Client: Here are a fungal protein and a 68-residue minibinder designed against it.

The target, FAM72 from Glomeromycetes: MEEGIEVEVEVEEEEEEEEEEEEEEEEMNNNEIQSIRDRDFHCRSKTVCKLNCAHCDSRVCVRGMKAMLLADTNVELYSTDVPPLSVQLVGKDYMTQNCKCKIRDVACLTCGNVIGYHITQPCHQCMESCNNGHLWMFHTAVVTSEERKDIEGKTLLWANIPRAEKDIEVMNIEDDEKVDYEFCCR

The starting binder: NRREERIFLRLLQLSFGIFREFYRENKGNFTEEELYEKIRKRLGGRFSEEQLRRVARHYYEAYGSSAQ

Structure prediction before any mutation:
Amino acid sequence: MEEGIEVEVEVEEEEEEEEEEEEEEEEMNNNEIQSIRDRDFHCRSKTVCKLNCAHCDSRVCVRGMKAMLLADTNVELYSTDVPPLSVQLVGKDYMTQNCKCKIRDVACLTCGNVIGYHITQPCHQCMESCNNGHLWMFHTAVVTSEERKDIEGKTLLWANIPRAEKDIEVMNIEDDEKVDYEFCCR
Amino acid sequence: NRREERIFLRLLQLSFGIFREFYRENKGNFTEEELYEKIRKRLGGRFSEEQLRRVARHYYEAYGSSAQ
């Protein structure tokens, strides 16, 4: 089953969001403010996961969140807030069955298997609903996960994760990524 | 070319929260220039004008008043 924006997360939803409300006429660090708000989508207590393609074991994500679809909370996925590592969009956009989001399949760059999807155009319902705002999804059946640890070995939580653009594990891999993706997708 | 697409995808994810709030505040009634200015206020020092306009165009074509 494929779905639009993954919206609901398994959080103790009530306990984390109101206190935070954006107290910021602090307009200066707009990007930091936006990152803090992204973390406050009722997902503070969620652990951060690293994901590998289940078929070839290539690392495809270091910022995964276990989540569930709003349209069907029995469907669980991993979502992320940055274009994943070592993947490629394949095929054409198509609409999801449960809502009118346009999505596109995401394939592992190493082995070519489809492992998830990217929401290219959220539907109006998803634009108005409360969700985590992640546009990249992985199917739980085709990735393996492990908890991401900080430098002290403690489980990293989404409440404590650096912004995607400042995440050293993302930056290091992306800085090494100078290859032509078309060339690598043989 | 592929670098431009990766930057676009990163910007799309980064700007999505900004766009959703703007969309809700304006109830879907906005111009491309209004959206561009909102995104530029938040992300202007980190992305080029061309990149920010591409993202604003993307959202405007999908959800703006001309998308009827």
């Amino acid at each position: 089953m494929e779905e639009g924006i993954e919206v609901e997360v398994e959080v103790e939803e009530e306990e984390e969001e109101e206190e935070e409300e954006e107290e910021e006429e602090e307009e200066m660090n707009n990007n930091e403010i936006q990152s803090i708000r992204d973390r406050d989508f009722h997902c503070r207590s969620k652990t951060v996961c690293k994901l590998n393609c289940a078929h070839c074991d290539s690392r495809v994500c270091v910022r995964g969140m276990k989540a569930m679809l709003l349209a069907d909370t029995n469907v669980e996925l991993y979502s992320t807030d940055v274009p994943p590592l070592s993947v490629q969009l394949v095929g054409k956009d198509y609409m999801t069955q449960n809502c009118k989001c346009k999505i596109r399949d995401v394939a592992c760059l190493t082995c070519g298997n489809v492992i998830g999807y990217h929401i290219t155009q959220p539907c109006h319902q998803c634009m108005e609903s409360c969700n985590n705002g992640h546009l990249w999804m992985f199917h739980t059946a085709v990735v393996t996960s492990e908890e991401r640890k900080d430098i002290e070995g403690k489980t990293l939580l989404w409440a404590n994760i650096p912004r995607a653009e400042k995440d050293i594990e993302v930056m290091n891999i992306e800085d090494d990524e100078k290859v032509d993706y078309e060339f690598c997708c043989r | 070319n592929r670098r431009e697409e990766r930057i676009f995808l990163r910007l799309l994810q980064l700007s999505f929260g900004i766009f959703r709030e703007f969309y809700r505040e304006n109830k879907g009634n906005f111009t491309e220039e209004e959206l561009y200015e909102k995104i530029r206020k938040r992300l202007g020092g980190r992305f080029s004008e061309e990149q920010l306009r591409r993202v604003a165009r993307h959202y405007y074509e999908a959800y703006g008043s001309s998308a009827q």

How does the binder sit?

Consultant: Its first helix makes most of the contacts. There, Leu9 rests against the target's Pro83, Leu89 and Trp136, Gln13 hydrogen-bonds to the target backbone at Gly133 and Leu135, and Phe16, Phe19, Arg20 and Tyr23 surround the target's Met127. The third helix meets the target from Thr120 to Met127. All structures and outcomes here are computed predictions, with no experimental check.

Client: Take Lys41Met first. What does that lysine touch?

Consultant: It lies in the binder's second helix, with no lasting target contact. Computed binding is essentially unchanged, so the starting design remains the running best. Methionine makes no steady contact either, which probably explains the indifference, although the binder moves.

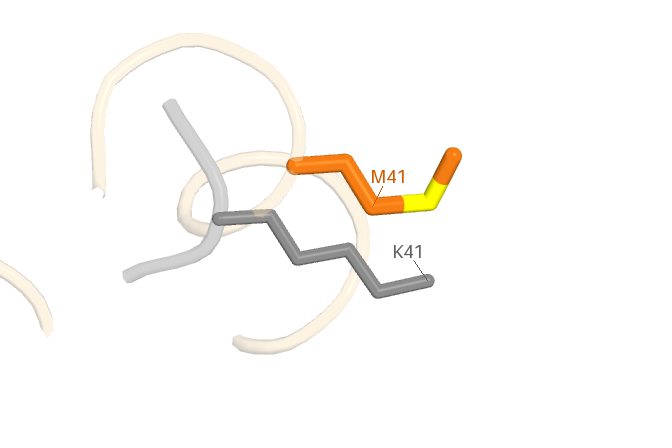
Lys41Met, with the old side chain gray and the new one orange; target residues, blue in these close-ups, are too distant to appear. Here and below, any dashes link polar atoms that lie close in one sampled model; the text counts only contacts that most of the models share.

Client: What about Phe16Leu?

Consultant: The binder's Phe16 lies against the target's Pro122, Met127, Gly133 and Leu135. The variant is predicted to bind about as tightly and is not kept. Leucine loses Pro122 but holds the rest, so a smaller nonpolar group seems adequate for this patch.

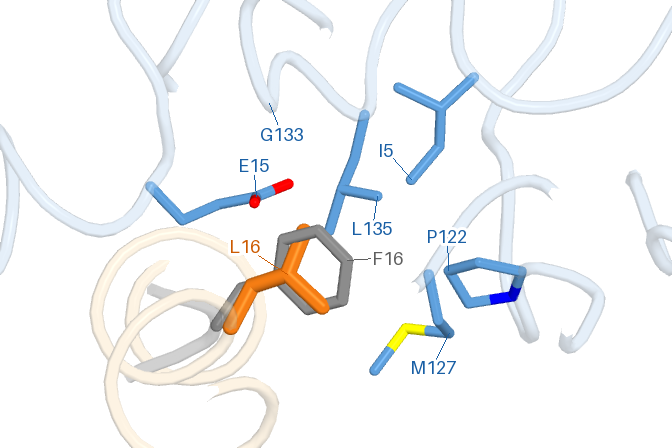
Phe16Leu among the target's Pro122, Met127, Gly133 and Leu135.

Client: And Ala62Asp, in the third helix?

Consultant: The binder's Ala62 sits against the target's Gln121. Computed binding goes down sharply, and alanine stays. The variant has no reliable placement, so its contacts are unknown. Plausibly, a spot that suits a methyl group cannot accommodate a larger, charged carboxylate, which is costly to shield from water.

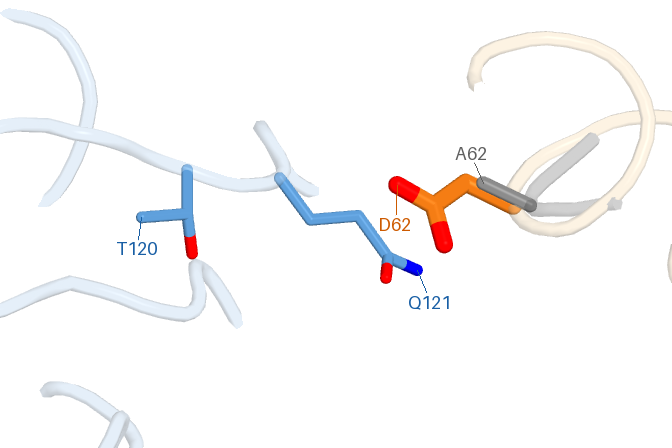
Ala62Asp laid onto the earlier design's pose, beside the target's Thr120 and Gln121.

Client: How does Arg6Tyr fare?

Consultant: Early in the binder's first helix, Arg6 only grazes the target's Pro83, Pro84, Leu85 and Glu174. The variant is predicted to bind more tightly and becomes the running best. The binder resettles, with Tyr6 lying against Pro83, Leu85 and Glu174 and hydrogen-bonding to that glutamate. A flat ring probably covers the proline and leucine better than a flexible, charged chain does.

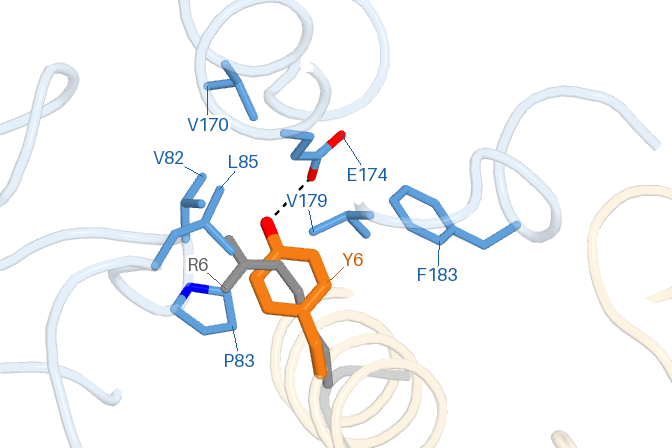
Arg6Tyr near the target's Pro83, Leu85 and Glu174.

Client: With Tyr6 in place, what does Phe16Trp do?

Consultant: Phe16 still covers the target's Pro122, Met127, Gly133 and Leu135. The calculation has no clear preference, so phenylalanine stays. Tryptophan meets the same residues, and in a shifted pose the binder's Arg3 gains a salt bridge to the target's Asp180. The patch apparently accepts a larger ring without rewarding it.

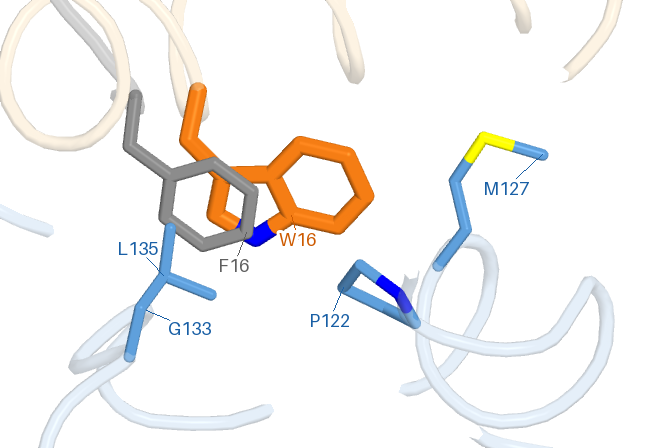
Phe16Trp against the target's Pro122, Met127, Gly133 and Leu135.

Client: What happens with Arg10Tyr?

Consultant: The binder's Arg10 touches the target's Pro83 and forms a salt bridge with Glu174. Predicted binding holds level, and the running best stands. Tyr10 contacts the target's Val82 and Pro83 and hydrogen-bonds to Glu165, but the salt bridge goes, and the binder's Tyr6 loses Glu174 too. The gains and losses may cancel.

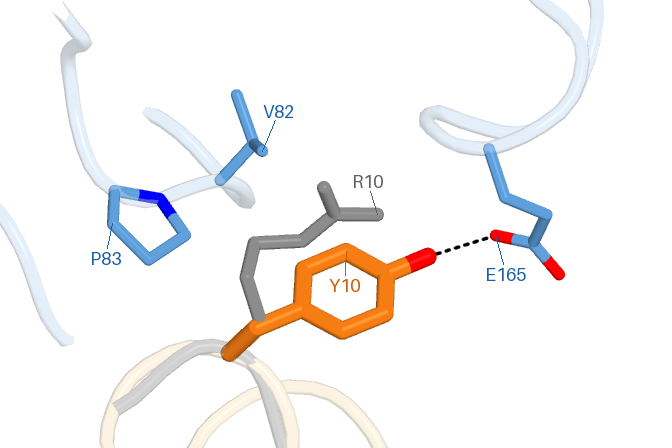
Arg10Tyr, with the old binder laid onto the new pose, by the target's Val82, Pro83 and Glu165.

Client: And Phe16Arg?

Consultant: This replaces the ring lying on the target's Pro122, Met127, Gly133 and Leu135. It is strongly disfavored by the calculation and is dropped. Arg16 hydrogen-bonds to the backbone of the target's Cys126 and keeps Gly133 and Leu135, but loses Pro122 and Met127. The binder's Tyr23 and Arg24 also let go of Met127. Since leucine and tryptophan both keep that methionine, the likely trouble is putting a charge where nonpolar cover is needed.

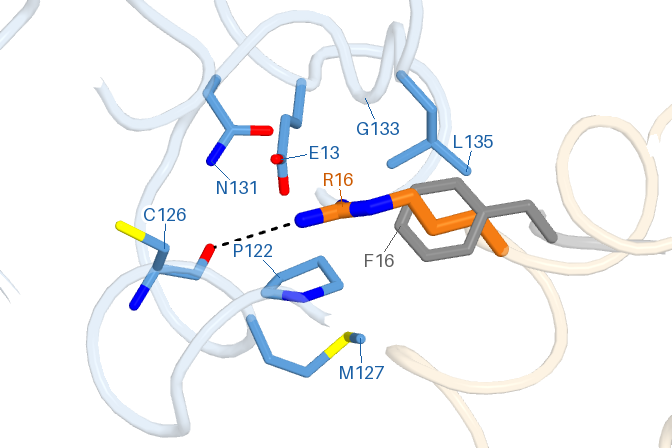
Arg16 replacing Phe16 near the target's Pro122, Cys126, Met127, Gly133 and Leu135.

Client: What about Arg20Gln, a turn along the helix?

Consultant: The binder's Arg20 leans on the target's Met127 and hydrogen-bonds to Asn131. By the model, the variant is about as likely to bind, so arginine is retained. Gln20 still touches Met127 and bonds instead to the target backbone at Cys126 and Met127. A long polar side chain seems to serve here, charged or not.

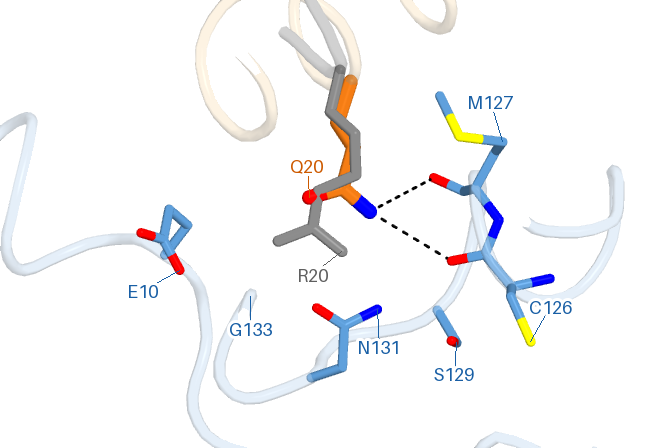
Arg20Gln by the target's Cys126, Met127 and Asn131.

Client: How about Leu12Gln?

Consultant: Leu12, in the binder's first helix, just brushes the target's Leu135. Computed binding goes up, and Arg6Tyr+Leu12Gln is now the running best. As the binder adjusts, Gln12 hydrogen-bonds to the target's His118 and the backbone of Thr120, and rests on Leu135. Its amide likely satisfies polar groups on this strand that leucine cannot pair with.

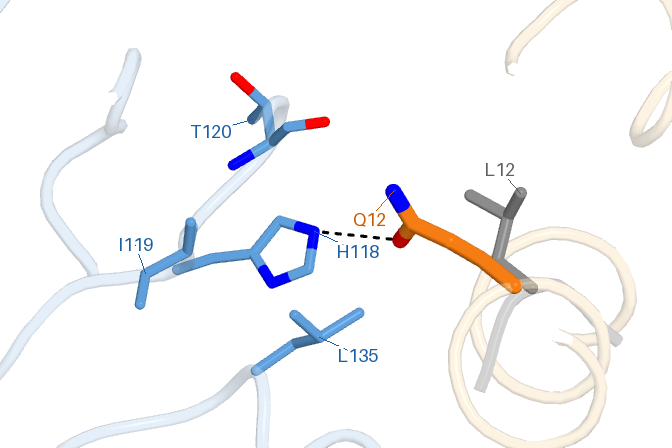
Leu12Gln beside the target's His118, Ile119, Thr120 and Leu135.

Client: How does Phe16Leu behave on this background?

Consultant: Here Phe16 touches the target's Ile5 as well as Pro122, Met127, Gly133 and Leu135. Again computed binding hardly moves, and the substitution is set aside. Leucine gives up Ile5 and Pro122, suggesting that nonpolar contact with the remaining residues is enough.

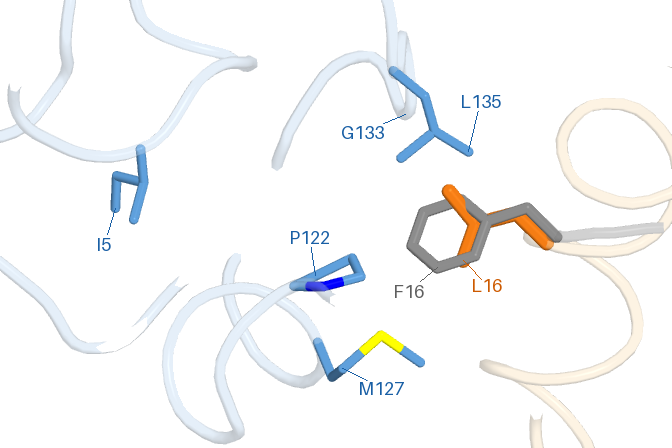
Phe16Leu with the target's Ile5, Pro122, Met127, Gly133 and Leu135.

Client: What does Leu14Ile do?

Consultant: The binder's Leu14, in the first helix, has only marginal contact with the target's Glu165. The substitution is computed to be neutral and is not adopted. Isoleucine skims the same glutamate, so the target probably has little means of telling them apart.

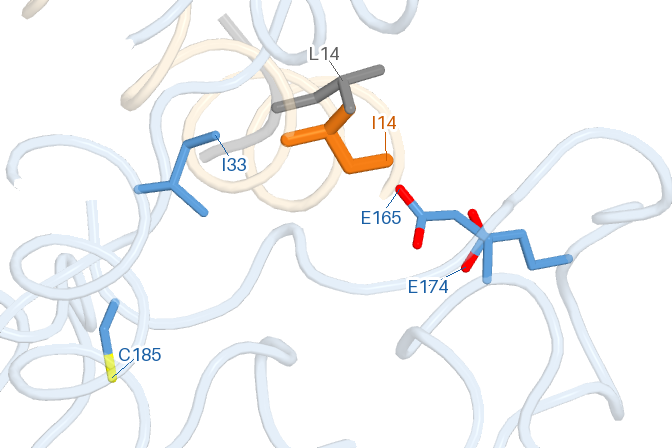
Leu14Ile near the target's Ile33, Glu165, Glu174 and Cys185.

Client: And Ser48Thr?

Consultant: Ser48 is in a binder loop, without a persistent target contact. The prediction for binding is much the same, so serine stays. Threonine's extra methyl group finds no steady partner either.

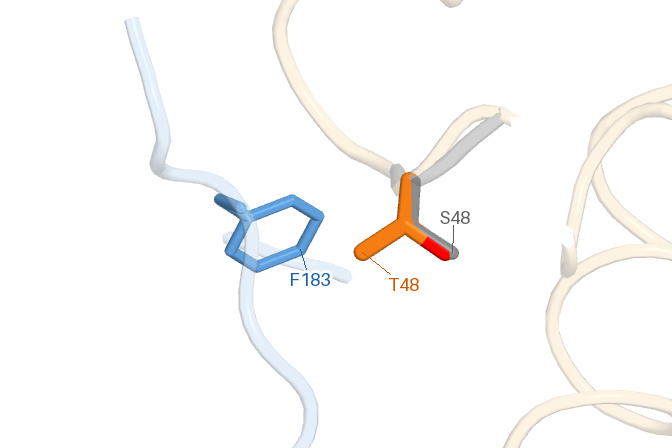
Ser48Thr, with the target's Phe183 nearby.

Client: What about Leu14Pro?

Consultant: This is the same binder leucine that skims the target's Glu165. The variant is predicted to bind far more weakly and is discarded. Pro14 has no steady target contact, and the binder's Gln12 loses its contact with the target's Leu135. Those small changes hardly explain the drop. More likely, proline, which lacks a backbone NH, disturbs the main binding helix in a way isoleucine does not.

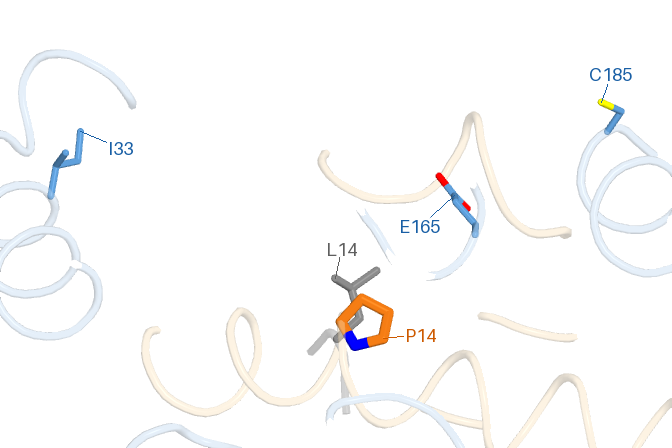
Leu14Pro near the target's Ile33, Glu165 and Cys185.

Client: How does Arg46Ile come out?

Consultant: In the running best, Arg46 of the binder's second helix lightly touches the target's Phe183 and Cys184. The variant is neither favored nor disfavored by the calculation, and arginine remains. The binder moves and Ile46 holds no target contact, so those light touches appear dispensable.

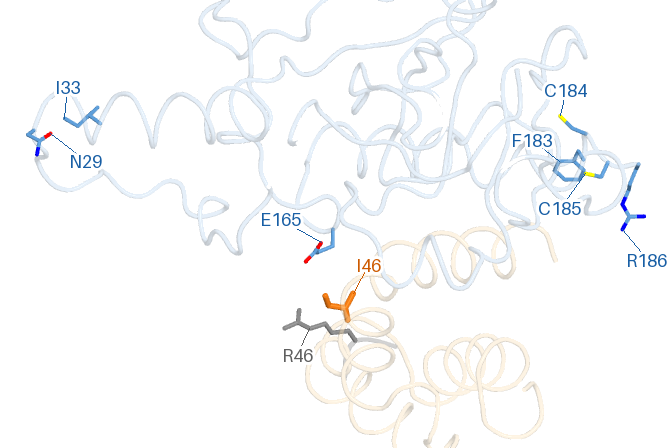
Arg46Ile near the target's Glu165, Phe183 and Cys184.

Client: And Phe19Val?

Consultant: The binder's Phe19 lies against the target's Met127. By the model, this variant is more likely to bind, and Val19 joins Tyr6 and Gln12 in the running best. Valine scarcely reaches Met127, while the binder's Tyr23 gains the target's Glu128 and its Tyr63 loses Gln121. The contacts do not clearly explain the gain; less bulk may let neighboring side chains settle better.

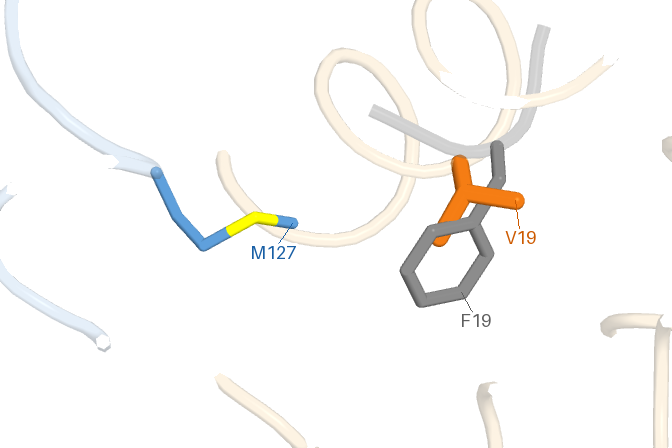
Phe19Val beside the target's Met127.

Client: What does Ile7Met change?

Consultant: Ile7 belongs to the binder's first helix but keeps no contact with the target. Computed binding stays about where it is, and the substitution is not carried forward. Met7 finds no steady partner either, and the pose drifts, trading contacts elsewhere with no evident net effect.

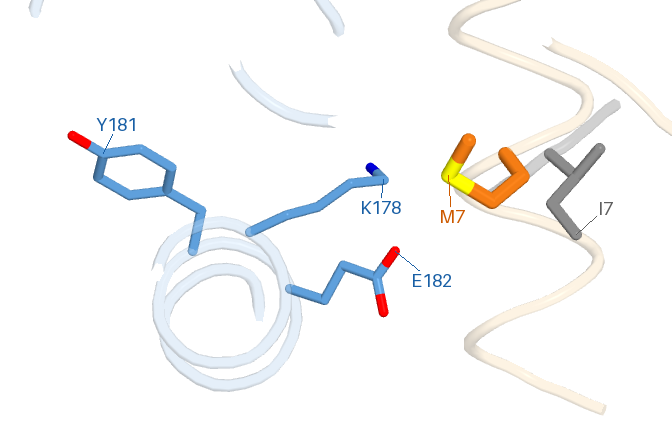
Ile7Met near the target's Lys178, Tyr181 and Glu182.

Client: What about His58Tyr?

Consultant: In the binder's third helix, His58 hydrogen-bonds to the backbone of the target's Thr120, touches Gln121, and bonds to that glutamine through its own backbone. The variant is predicted to bind about equally well, so histidine is kept. Tyr58 preserves the Thr120 bond but loses Gln121, and the binder's Leu9 loses the target's Leu89 and His118. Either ring can evidently supply the Thr120 bond, which may be the part that matters.

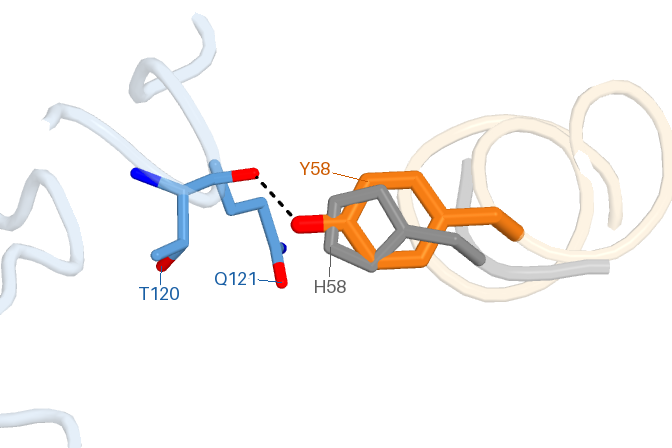
His58Tyr next to the target's Thr120 and Gln121.

Client: And Ile7Val?

Consultant: The binder's Ile7, as before, has no lasting target contact. The calculation treats the two designs as roughly equal, leaving the running best unchanged. Valine, like methionine, stays clear of the target, consistent with a position outside the interface.

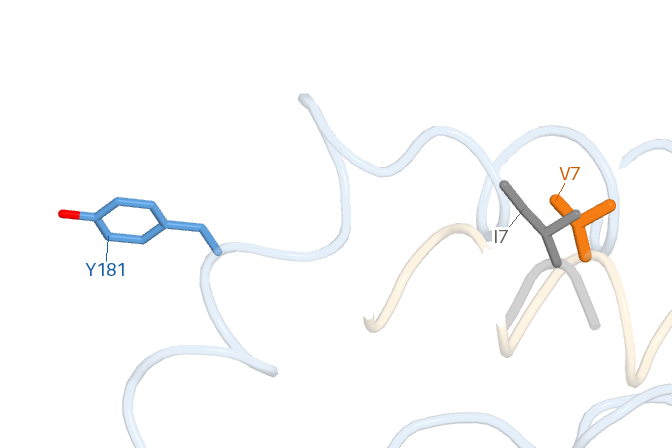
Ile7Val, with the target's Tyr181 nearby.

Client: Which design is best overall?

Consultant: Arg6Tyr+Leu12Gln+Phe19Val, which is predicted to bind far more tightly than the starting design, with a confidently modelled interface.

Its sequence: NRREEYIFLRLQQLSFGIVREFYRENKGNFTEEELYEKIRKRLGGRFSEEQLRRVARHYYEAYGSSAQ

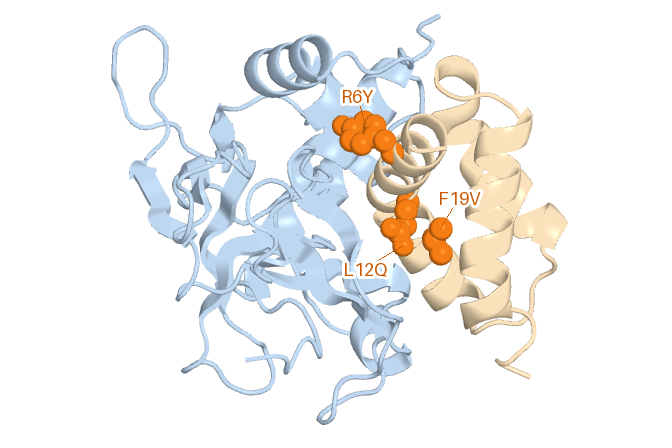
The final complex, with the target pale blue, the binder pale orange and the side chains that differ from the start as orange spheres.

Client: So what does this target want from a binder?

Consultant: The predictions favor an unbroken first helix that matches nonpolar patches and the polar groups between them. At binder position 6, they favor tyrosine over the target's Pro83 and Leu85; its Glu174 bond is absent from the final model, so the ring's contact may matter more. At 12, they favor glutamine, pairing with the target's His118 and Thr120 backbone. Position 16 needs a nonpolar side chain on the target's Met127 and Leu135, with leucine, phenylalanine and tryptophan all serving. At 19, valine is preferred to phenylalanine, and at 20 either arginine or glutamine will do.

The binder's Leu9, Gln13, Tyr23, Arg24 and Tyr63 also carry the modelled interface, though no variant tests them. Its third helix reaches the target's Thr120 backbone with histidine or tyrosine at 58, and fits alanine at 62 against Gln121. The substitutions at binder positions 7, 10, 41, 46 and 48 make little computed difference. The predictions argue against arginine at 16, aspartate at 62, and proline at 14, in the middle of the main binding helix.